Engineer: The target is a tRNA methyltransferase from Bacillaceae, possibly a single domain of it: MGIFKQIVNNKINRMSVKELLKYSKKYDVSLTDTQAATLVNIMKEKKVDIFNVEERKELIKKIARVTDQQTARKINQLIQELIAK

The starting binder is a nanobody, numbered sequentially rather than by an antibody scheme: EVQLVESGGGVVQPGGSLRLSCAASGFTIRMSTLYWYRQAAGIERELIASIDIFGGINYVDSVKGRFTISRDNSENTMYLQMNSLRAEDTGLYYCAALLFPPDFLSEGDDNLYWGQGTLVTVSS

Backbone model:
Amino acid sequence: MGIFKQIVNNKINRMSVKELLKYSKKYDVSLTDTQAATLVNIMKEKKVDIFNVEERKELIKKIARVTDQQTARKINQLIQELIAK
Amino acid sequence: EVQLVESGGGVVQPGGSLRLSCAASGFTIRMSTLYWYRQAAGIERELIASIDIFGGINYVDSVKGRFTISRDNSENTMYLQMNSLRAEDTGLYYCAALLFPPDFLSEGDDNLYWGQGTLVTVSS
């Protein structure tokens, strides 16, 4: 695991509600305050390696349940572009 | 290097049309939110149109129905078609791009890039 992967995973797993809302707004993903808080709590309970295919798929399923399929698809597209680096 | 270059500005009569281009280099506009801003003399720069990564388009009310933003990912270029131009549309037009992903090592807005602008003058 390179330093880049560690930095990305650490950021994703430790994101605050405020940060999640900031990035979602910045990149045109609509999240309510309640949805953001729920997702942050999910990430706090079980850290995810977004570079691991199975762990990433489970995260996307959880996002879809908290939000909707369209929002989860948008977030998945952003994550795919993020890990392709 | 990341670069945005506007073109297509000029002098046009009221009711006329212009098409602005914003050519990008050093990055792929497919993964960018793209903006058009304008600045009239003595006024703060105003966002007038945007197109997000997912294809969502927004306009301010003053240009709705007259201006059309579009992008051509194969040409790495964004456009602004301006129809029914008015004197109040006169100003310096800038394109801007917000690149994805953010730089997680920096807390600044260092992923937002600006062109240098192209002048549009609407006068009789």
């Amino acid at each position: 695991m390179g330093i880049f992967k560690q930095i990305v995973n650490n950021k994703i797993n430790r994101m605050s509600v405020k940060e999640l809302l900031k990035y979602s707004k910045k990149y045109d993903v609509s999240l309510t305050d309640t949805q953001a808080a729920t997702l942050v709590n999910i990430m706090k309970e079980k850290k995810v390696d977004i570079f691991n295919v199975e762990e990433r798929k489970e995260l996307i399923k959880k996002i879809a349940r908290v939000t909707d399929q369209q929002t989860a698809r948008k977030i998945n597209q952003l994550i795919q572009e993020l890990i392709a680096k | 290097e990341v670069q945005l270059v506007e073109s297509g500005g000029g002098v046009v009569q009221p009711g006329g049309s212009l098409r602005l281009s914003c050519a990008a280099s050093g990055f792929t506009i497919r993964m960018s939110t793209l903006y058009w801003y304008r600045q009239a003399a003595g006024i703060e720069r105003e966002l007038i149109a945007s197109i997000d990564i997912f294809g969502g388009i927004n306009y301010v009310d003053s240009v709705k129905g007259r201006f059309t933003i579009s992008r051509d990912n194969s040409e790495n270029t964004m456009y602004l078609q301006m129809n029914s131009l008015r004197a109040e549309d006169t100003g310096l037009y800038y394109c801007a791009a917000l690149l994805f992903p953010p730089d997680f090592l920096s807390e600044g807005d260092d992923n937002l890039y600006w062109g240098q602008g192209t002048l549009v003058t609407v006068s009789s």

What is the site like?

Analyst: It is mostly helical. The target offers nonpolar and aromatic surface at Y23, Y27, L78 and L82, among charged residues such as K11, K26, D28 and E81. All three of the nanobody's binding loops, the CDRs, reach it. Every structure and binding effect here is inferred by computation, not observed.

Engineer: How does F104->Y fare in the binder's CDR3?

Analyst: F104 rests against the target's K11, Y23 and L82. The swap ranks far lower than the start, with no reliable binding arrangement. Tyrosine adds only a hydroxyl, which may be hard to accommodate among those side chains.

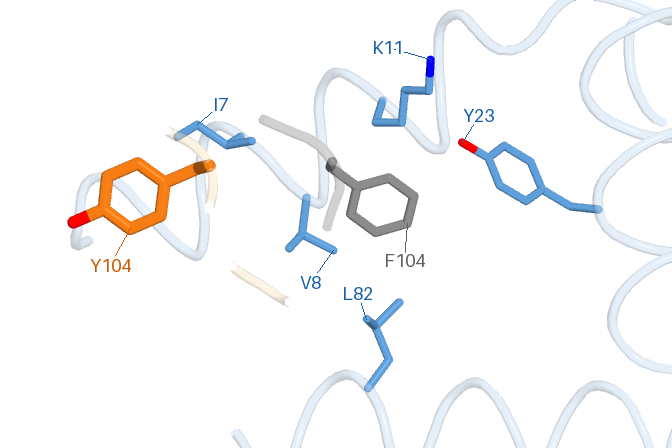
F104->Y, with the old side chain gray, the new one orange, and target residues including K11, Y23 and L82 blue. Only one of the repeated predictions is pictured each time, with dashes for its possible hydrogen bonds; the text counts only contacts that most of the models share.

Engineer: What about L98->F, in the same loop?

Analyst: L98 lies against the target's K26 and Y27. Predicted binding is sharply reduced, and the nanobody's placement becomes uncertain. The rigid ring is perhaps too bulky for the space leucine occupies.

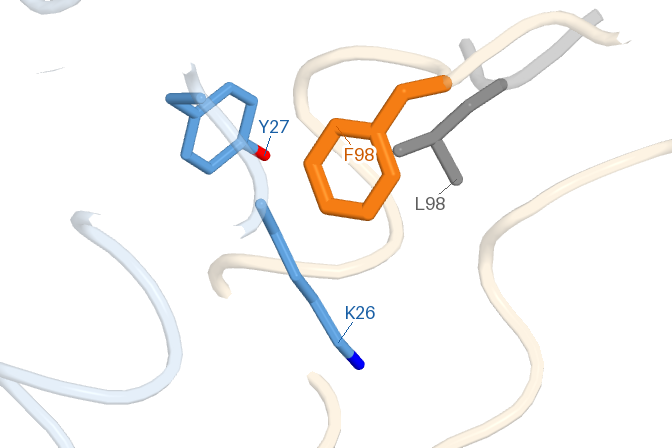
L98->F beside target residues K26 and Y27.

Engineer: And R30->W in CDR1?

Analyst: R30 forms a salt bridge with the target's E81. The predicted effect is strongly negative. No dependable complex emerges, plausibly because tryptophan adds bulk while removing the positive charge that pairs with the glutamate.

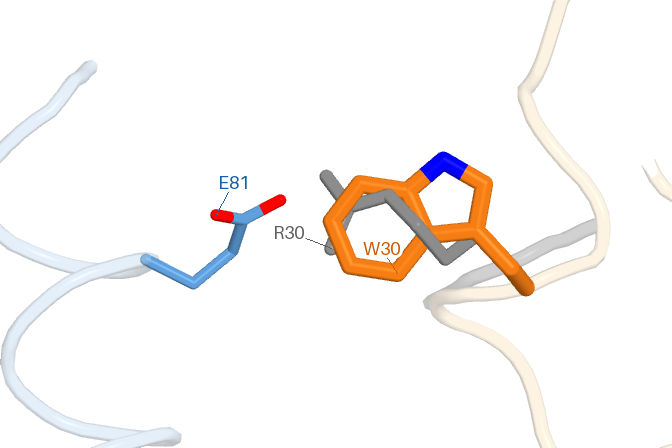
R30->W beside the target's E81.

Engineer: What does D52->N do in CDR2?

Analyst: D52 sits against the target's D28, putting two negative charges close together. This design ranks far higher and becomes the best design so far. N52 still touches D28, so the likely benefit is relief from repulsion: asparagine has nearly the shape of aspartate without its charge.

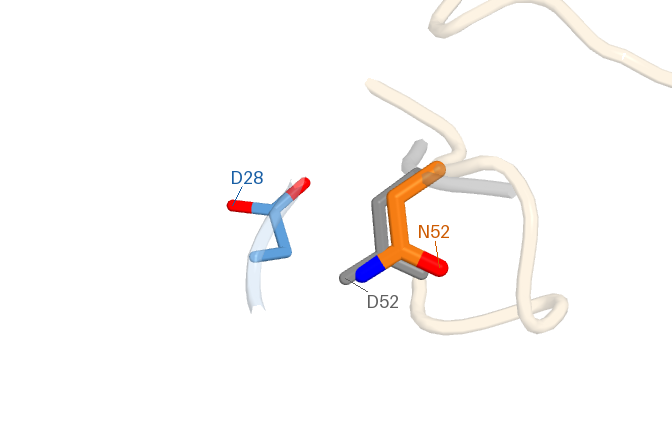
D52->N next to the target's D28.

Engineer: With N52 carried forward, what about M31->N?

Analyst: M31, in CDR1, leans on the target's E81. The swap comes out behind in the prediction. N31 keeps that contact and hydrogen-bonds to E81, while the binder's N52 gains a hydrogen bond to the target's D28. These added bonds leave the decline unexplained.

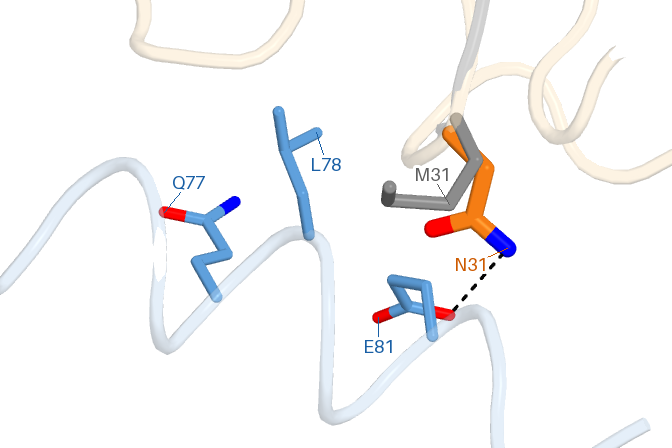
M31->N with target residues Q77, L78 and E81.

Engineer: How does F104->Y behave in the N52 design?

Analyst: Here F104 contacts the target's K11 and L82. The swap is predicted to be very damaging, leaving no trustworthy bound structure. Removing the CDR2 charge apparently does nothing to make the hydroxyl acceptable.

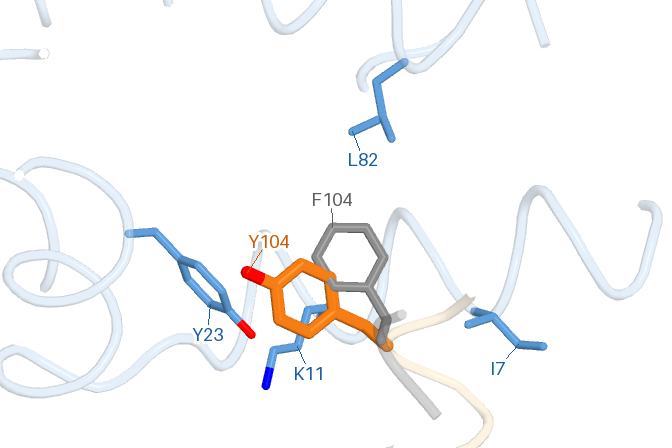
F104->Y among target residues I7, K11, Y23 and L82.

Engineer: What happens with D109->S in CDR3?

Analyst: In the best design so far, D109 has a backbone hydrogen bond with the target's K26. Predicted binding is essentially unchanged. Serine only grazes K26, suggesting that this contact contributes little here. With no clear gain, D109 stays.

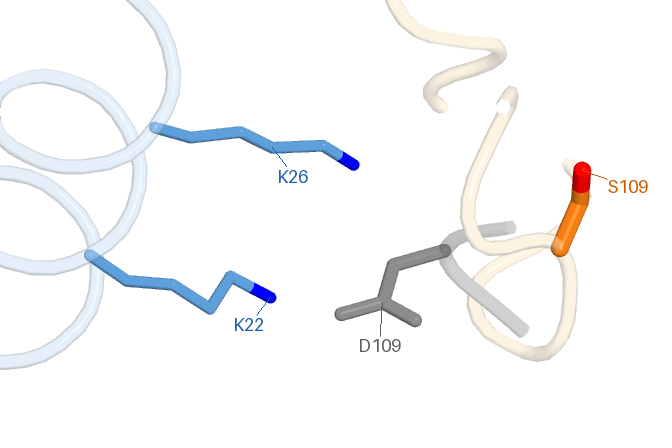
D109->S near target residues K22 and K26.

Engineer: And I53->Y in CDR2?

Analyst: I53 just brushes the target's Y27, Q77 and L78. The design ranks much lower, and its contacts cannot be assigned reliably. Light contact need not mean spare room, and tyrosine may simply be too large.

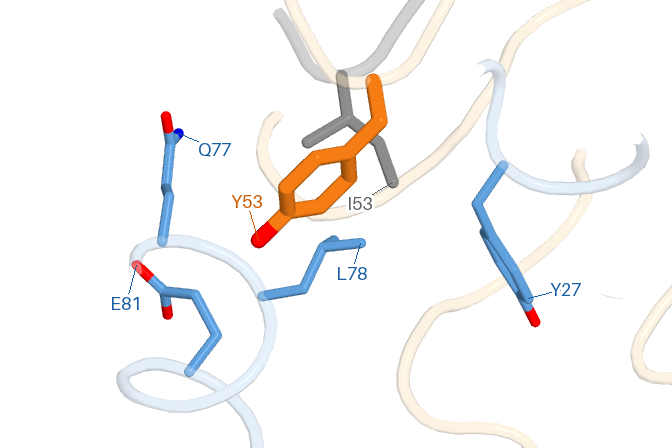
I53->Y with target residues Y27, Q77, L78 and E81.

Engineer: What about P102->N in CDR3?

Analyst: P102 nestles against the target's Y23 and Y27. The swap comes out far behind in the prediction, without a well-defined complex. Proline restricts the backbone and offers a nonpolar face to aromatic rings, and asparagine probably replaces neither function.

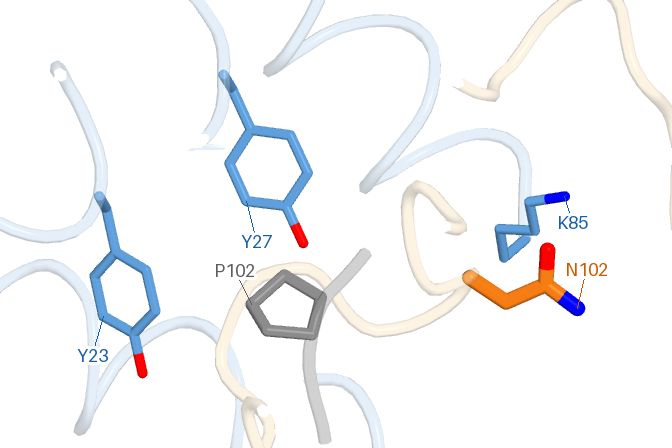
P102->N near target residues Y23, Y27 and K85.

Engineer: Further along that loop, how does N111->F do?

Analyst: N111 makes only glancing contact with the target's Y27. Predicted binding is greatly reduced, and no convincing arrangement results. So slight a contact explains little, though the ring might disturb the loop's shape.

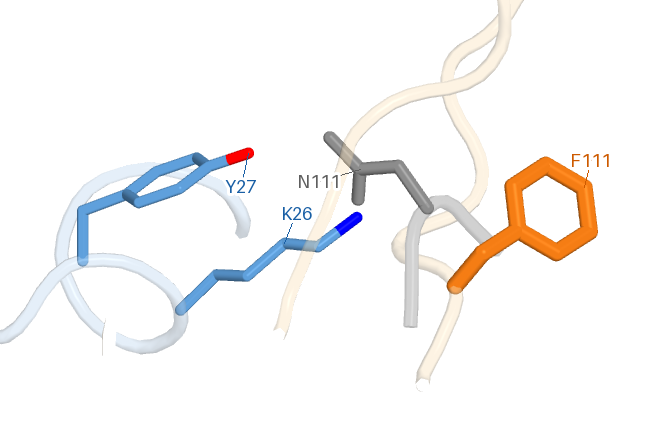
N111->F near target residues K26 and Y27.

Engineer: What does P101->I do?

Analyst: P101, also in CDR3, touches the target's L82 and K85. The swap is predicted to be advantageous and joins N52 in the best design so far. I101 lies against E81 and L82. Elsewhere, the binder's D103 gains a salt bridge to the target's K26, and N52 a hydrogen bond to D28. The binder's L98 and L99 lose contacts with the target's Y27, as does P102 with Y23. Replacing proline may let the loop settle differently, so the benefit could extend beyond isoleucine's own contacts.

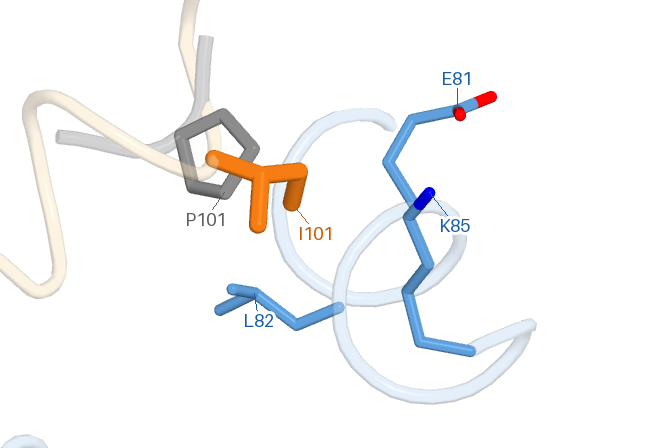
P101->I beside target residues E81, L82 and K85.

Engineer: With I101 in place, what comes of F104->Y?

Analyst: F104 is now surrounded by the target's K11, I12, M15, Y23, Y27 and L82, with backbone hydrogen bonds to K11, Y23 and Y27. Tyrosine ranks far lower and yields no credible placement. A snug, largely nonpolar pocket would explain why one extra hydroxyl costs so much.

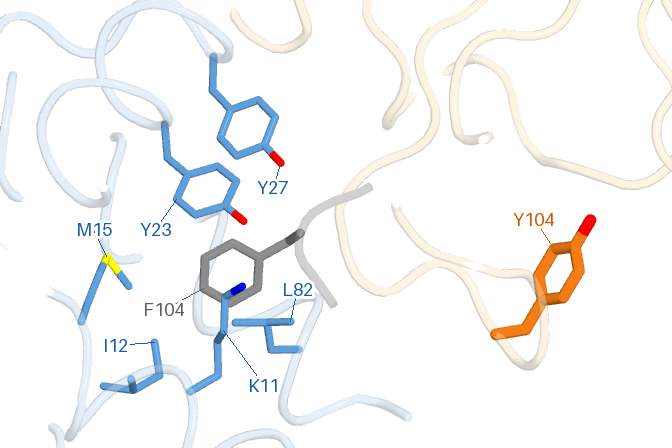
F104->Y among target residues K11, I12, M15, Y23, Y27 and L82.

Engineer: And L98->D?

Analyst: L98 now rests on the target's K26 alone. The predicted effect is negative, although D98 forms a salt bridge with that lysine. Other contacts shift: the binder's F54 trades the target's V29 for Y27, while I101 loses its packing against E81, and D103 against Y27. The charge pair may not repay those changes and the cost of stripping water from aspartate.

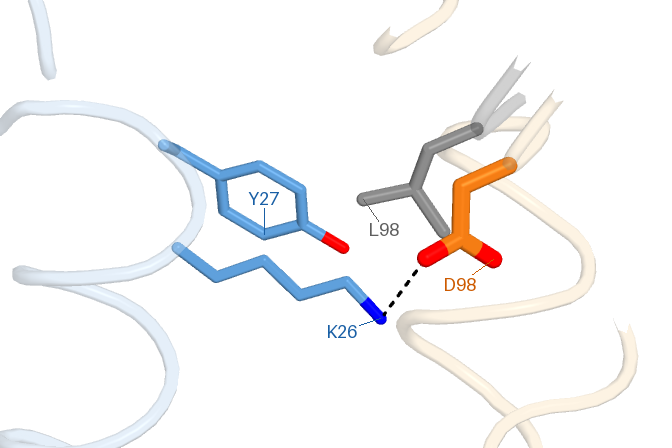
L98->D beside target residues K26 and Y27.

Engineer: How about F54->S in CDR2?

Analyst: F54 spans the target's V29, K74, Q77 and L78. The swap is predicted to be severely damaging, with the binding geometry left unresolved. A small polar serine presumably cannot cover the surface that the ring buries.

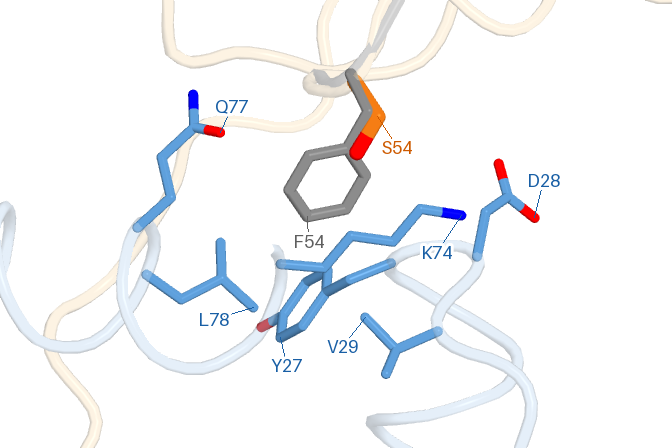
F54->S with target residues including V29, K74, Q77 and L78.

Engineer: And F100->T in CDR3?

Analyst: F100 fits against the target's Y27, L78, E81 and L82. This design comes out far behind in the prediction and has no reliable position on the target. Threonine is probably too short and polar to bridge those residues.

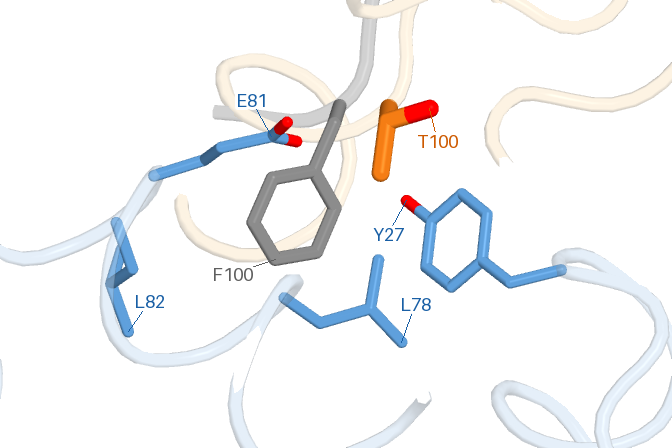
F100->T among target residues Y27, L78, E81 and L82.

Engineer: What happens with R30->K?

Analyst: R30 still pairs with the target's E81. Predicted binding is reduced. Lysine keeps the charge but makes no lasting target contact. The binder also loses F104's packing against the target's Y27 and a salt bridge from D109 to the target's K22. Arginine's longer reach and broad charged tip seem to matter.

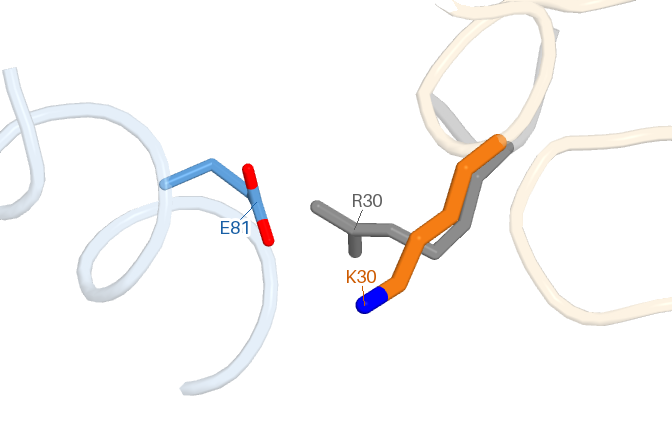
R30->K beside the target's E81.

Engineer: How does F104->E fare?

Analyst: F104 still sits among the target's K11, I12, M15, Y23, Y27 and L82. The predicted effect is strongly negative, and no clear binding mode remains. Glutamate could in principle pair with K11, but losing the ring and burying a charge among mostly nonpolar neighbors probably cost far more.

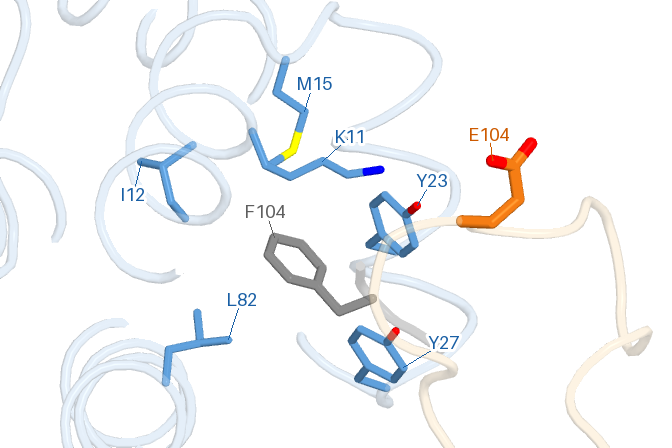
F104->E among target residues K11, I12, M15, Y23, Y27 and L82.

Engineer: What about T33->Q in CDR1?

Analyst: At this stage T33 only skims the target's K26. Predicted binding is improved, and Q33 is kept in the best design so far. It hydrogen-bonds to the backbone of K26 and lies against Y27, probably because glutamine reaches farther. The binder's I53 also gains contact with the target's Y27, and L105 with K11.

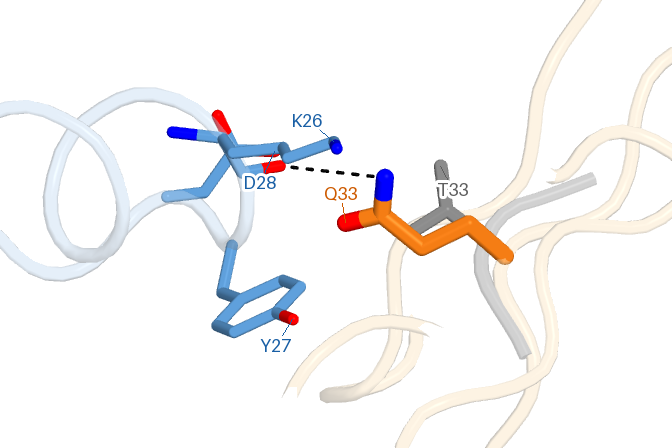
T33->Q beside target residues K26, Y27 and D28.

Engineer: With Q33 included, what does F100->W do?

Analyst: F100 again lies against the target's Y27, L78, E81 and L82. The design ranks lower. W100 keeps Y27, L78 and L82 and hydrogen-bonds to the backbone of L78, but no longer rests on E81. The binder also loses D103's packing against the target's K26, F104's backbone hydrogen bond to Y27 and L105's contact with V8. The larger ring may nudge the rest of CDR3 out of place.

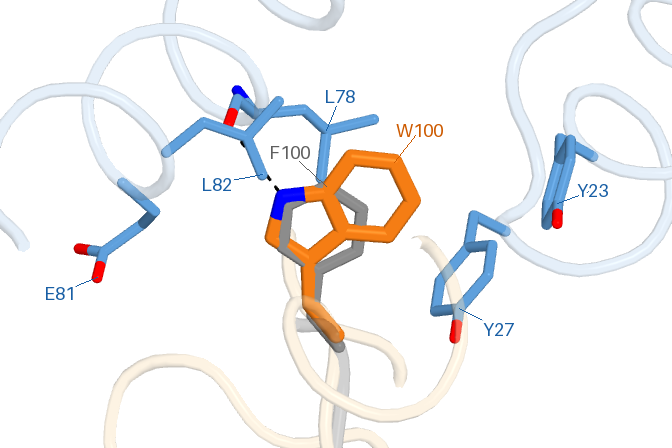
F100->W among target residues Y23, Y27, L78, E81 and L82.

Engineer: Which design is best overall?

Analyst: The one carrying D52->N, P101->I and T33->Q. It ranks far higher than the start, and its interface is predicted with confidence. Its sequence is: EVQLVESGGGVVQPGGSLRLSCAASGFTIRMSQLYWYRQAAGIERELIASINIFGGINYVDSVKGRFTISRDNSENTMYLQMNSLRAEDTGLYYCAALLFIPDFLSEGDDNLYWGQGTLVTVSS

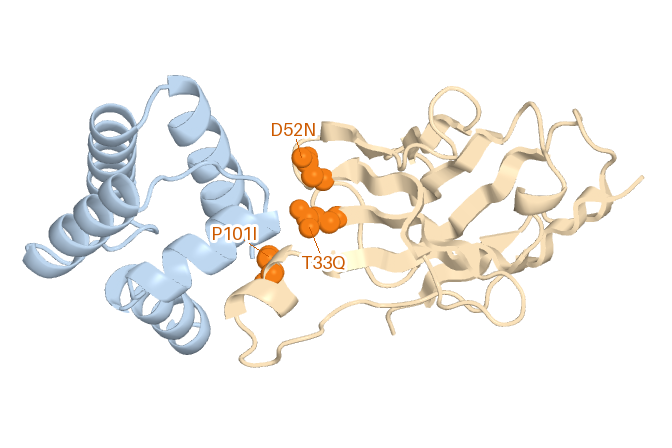
The whole final complex, with the target pale blue, the binder pale orange, and the side chains from T33->Q, D52->N and P101->I as orange spheres.

Engineer: So what does this target want from a binder?

Analyst: The predictions favor an interface built on three binder phenylalanines: F54 against the target's V29 and L78, F100 across Y27, L78 and L82, and F104 in the pocket lined by I12, M15 and Y23. Around them, they favor arginine at binder position 30 to pair with the target's E81, neutral asparagine at 52 beside D28, and glutamine at 33 to reach the backbone of K26. Isoleucine is preferred to proline at 101, while the binder's nonpolar M31, I53, L98 and P102 outrank their tested replacements.

The predictions argue against a negative charge next to the target's D28, small polar residues at binder positions 54 and 100, and a hydroxyl or negative charge at 104. They also disfavor bulkier aromatic side chains at 30, 53, 98, 100 and 111. A new hydrogen bond or salt bridge is not enough in itself, since the binder's N31, D98 and W100 each add one and still rank lower.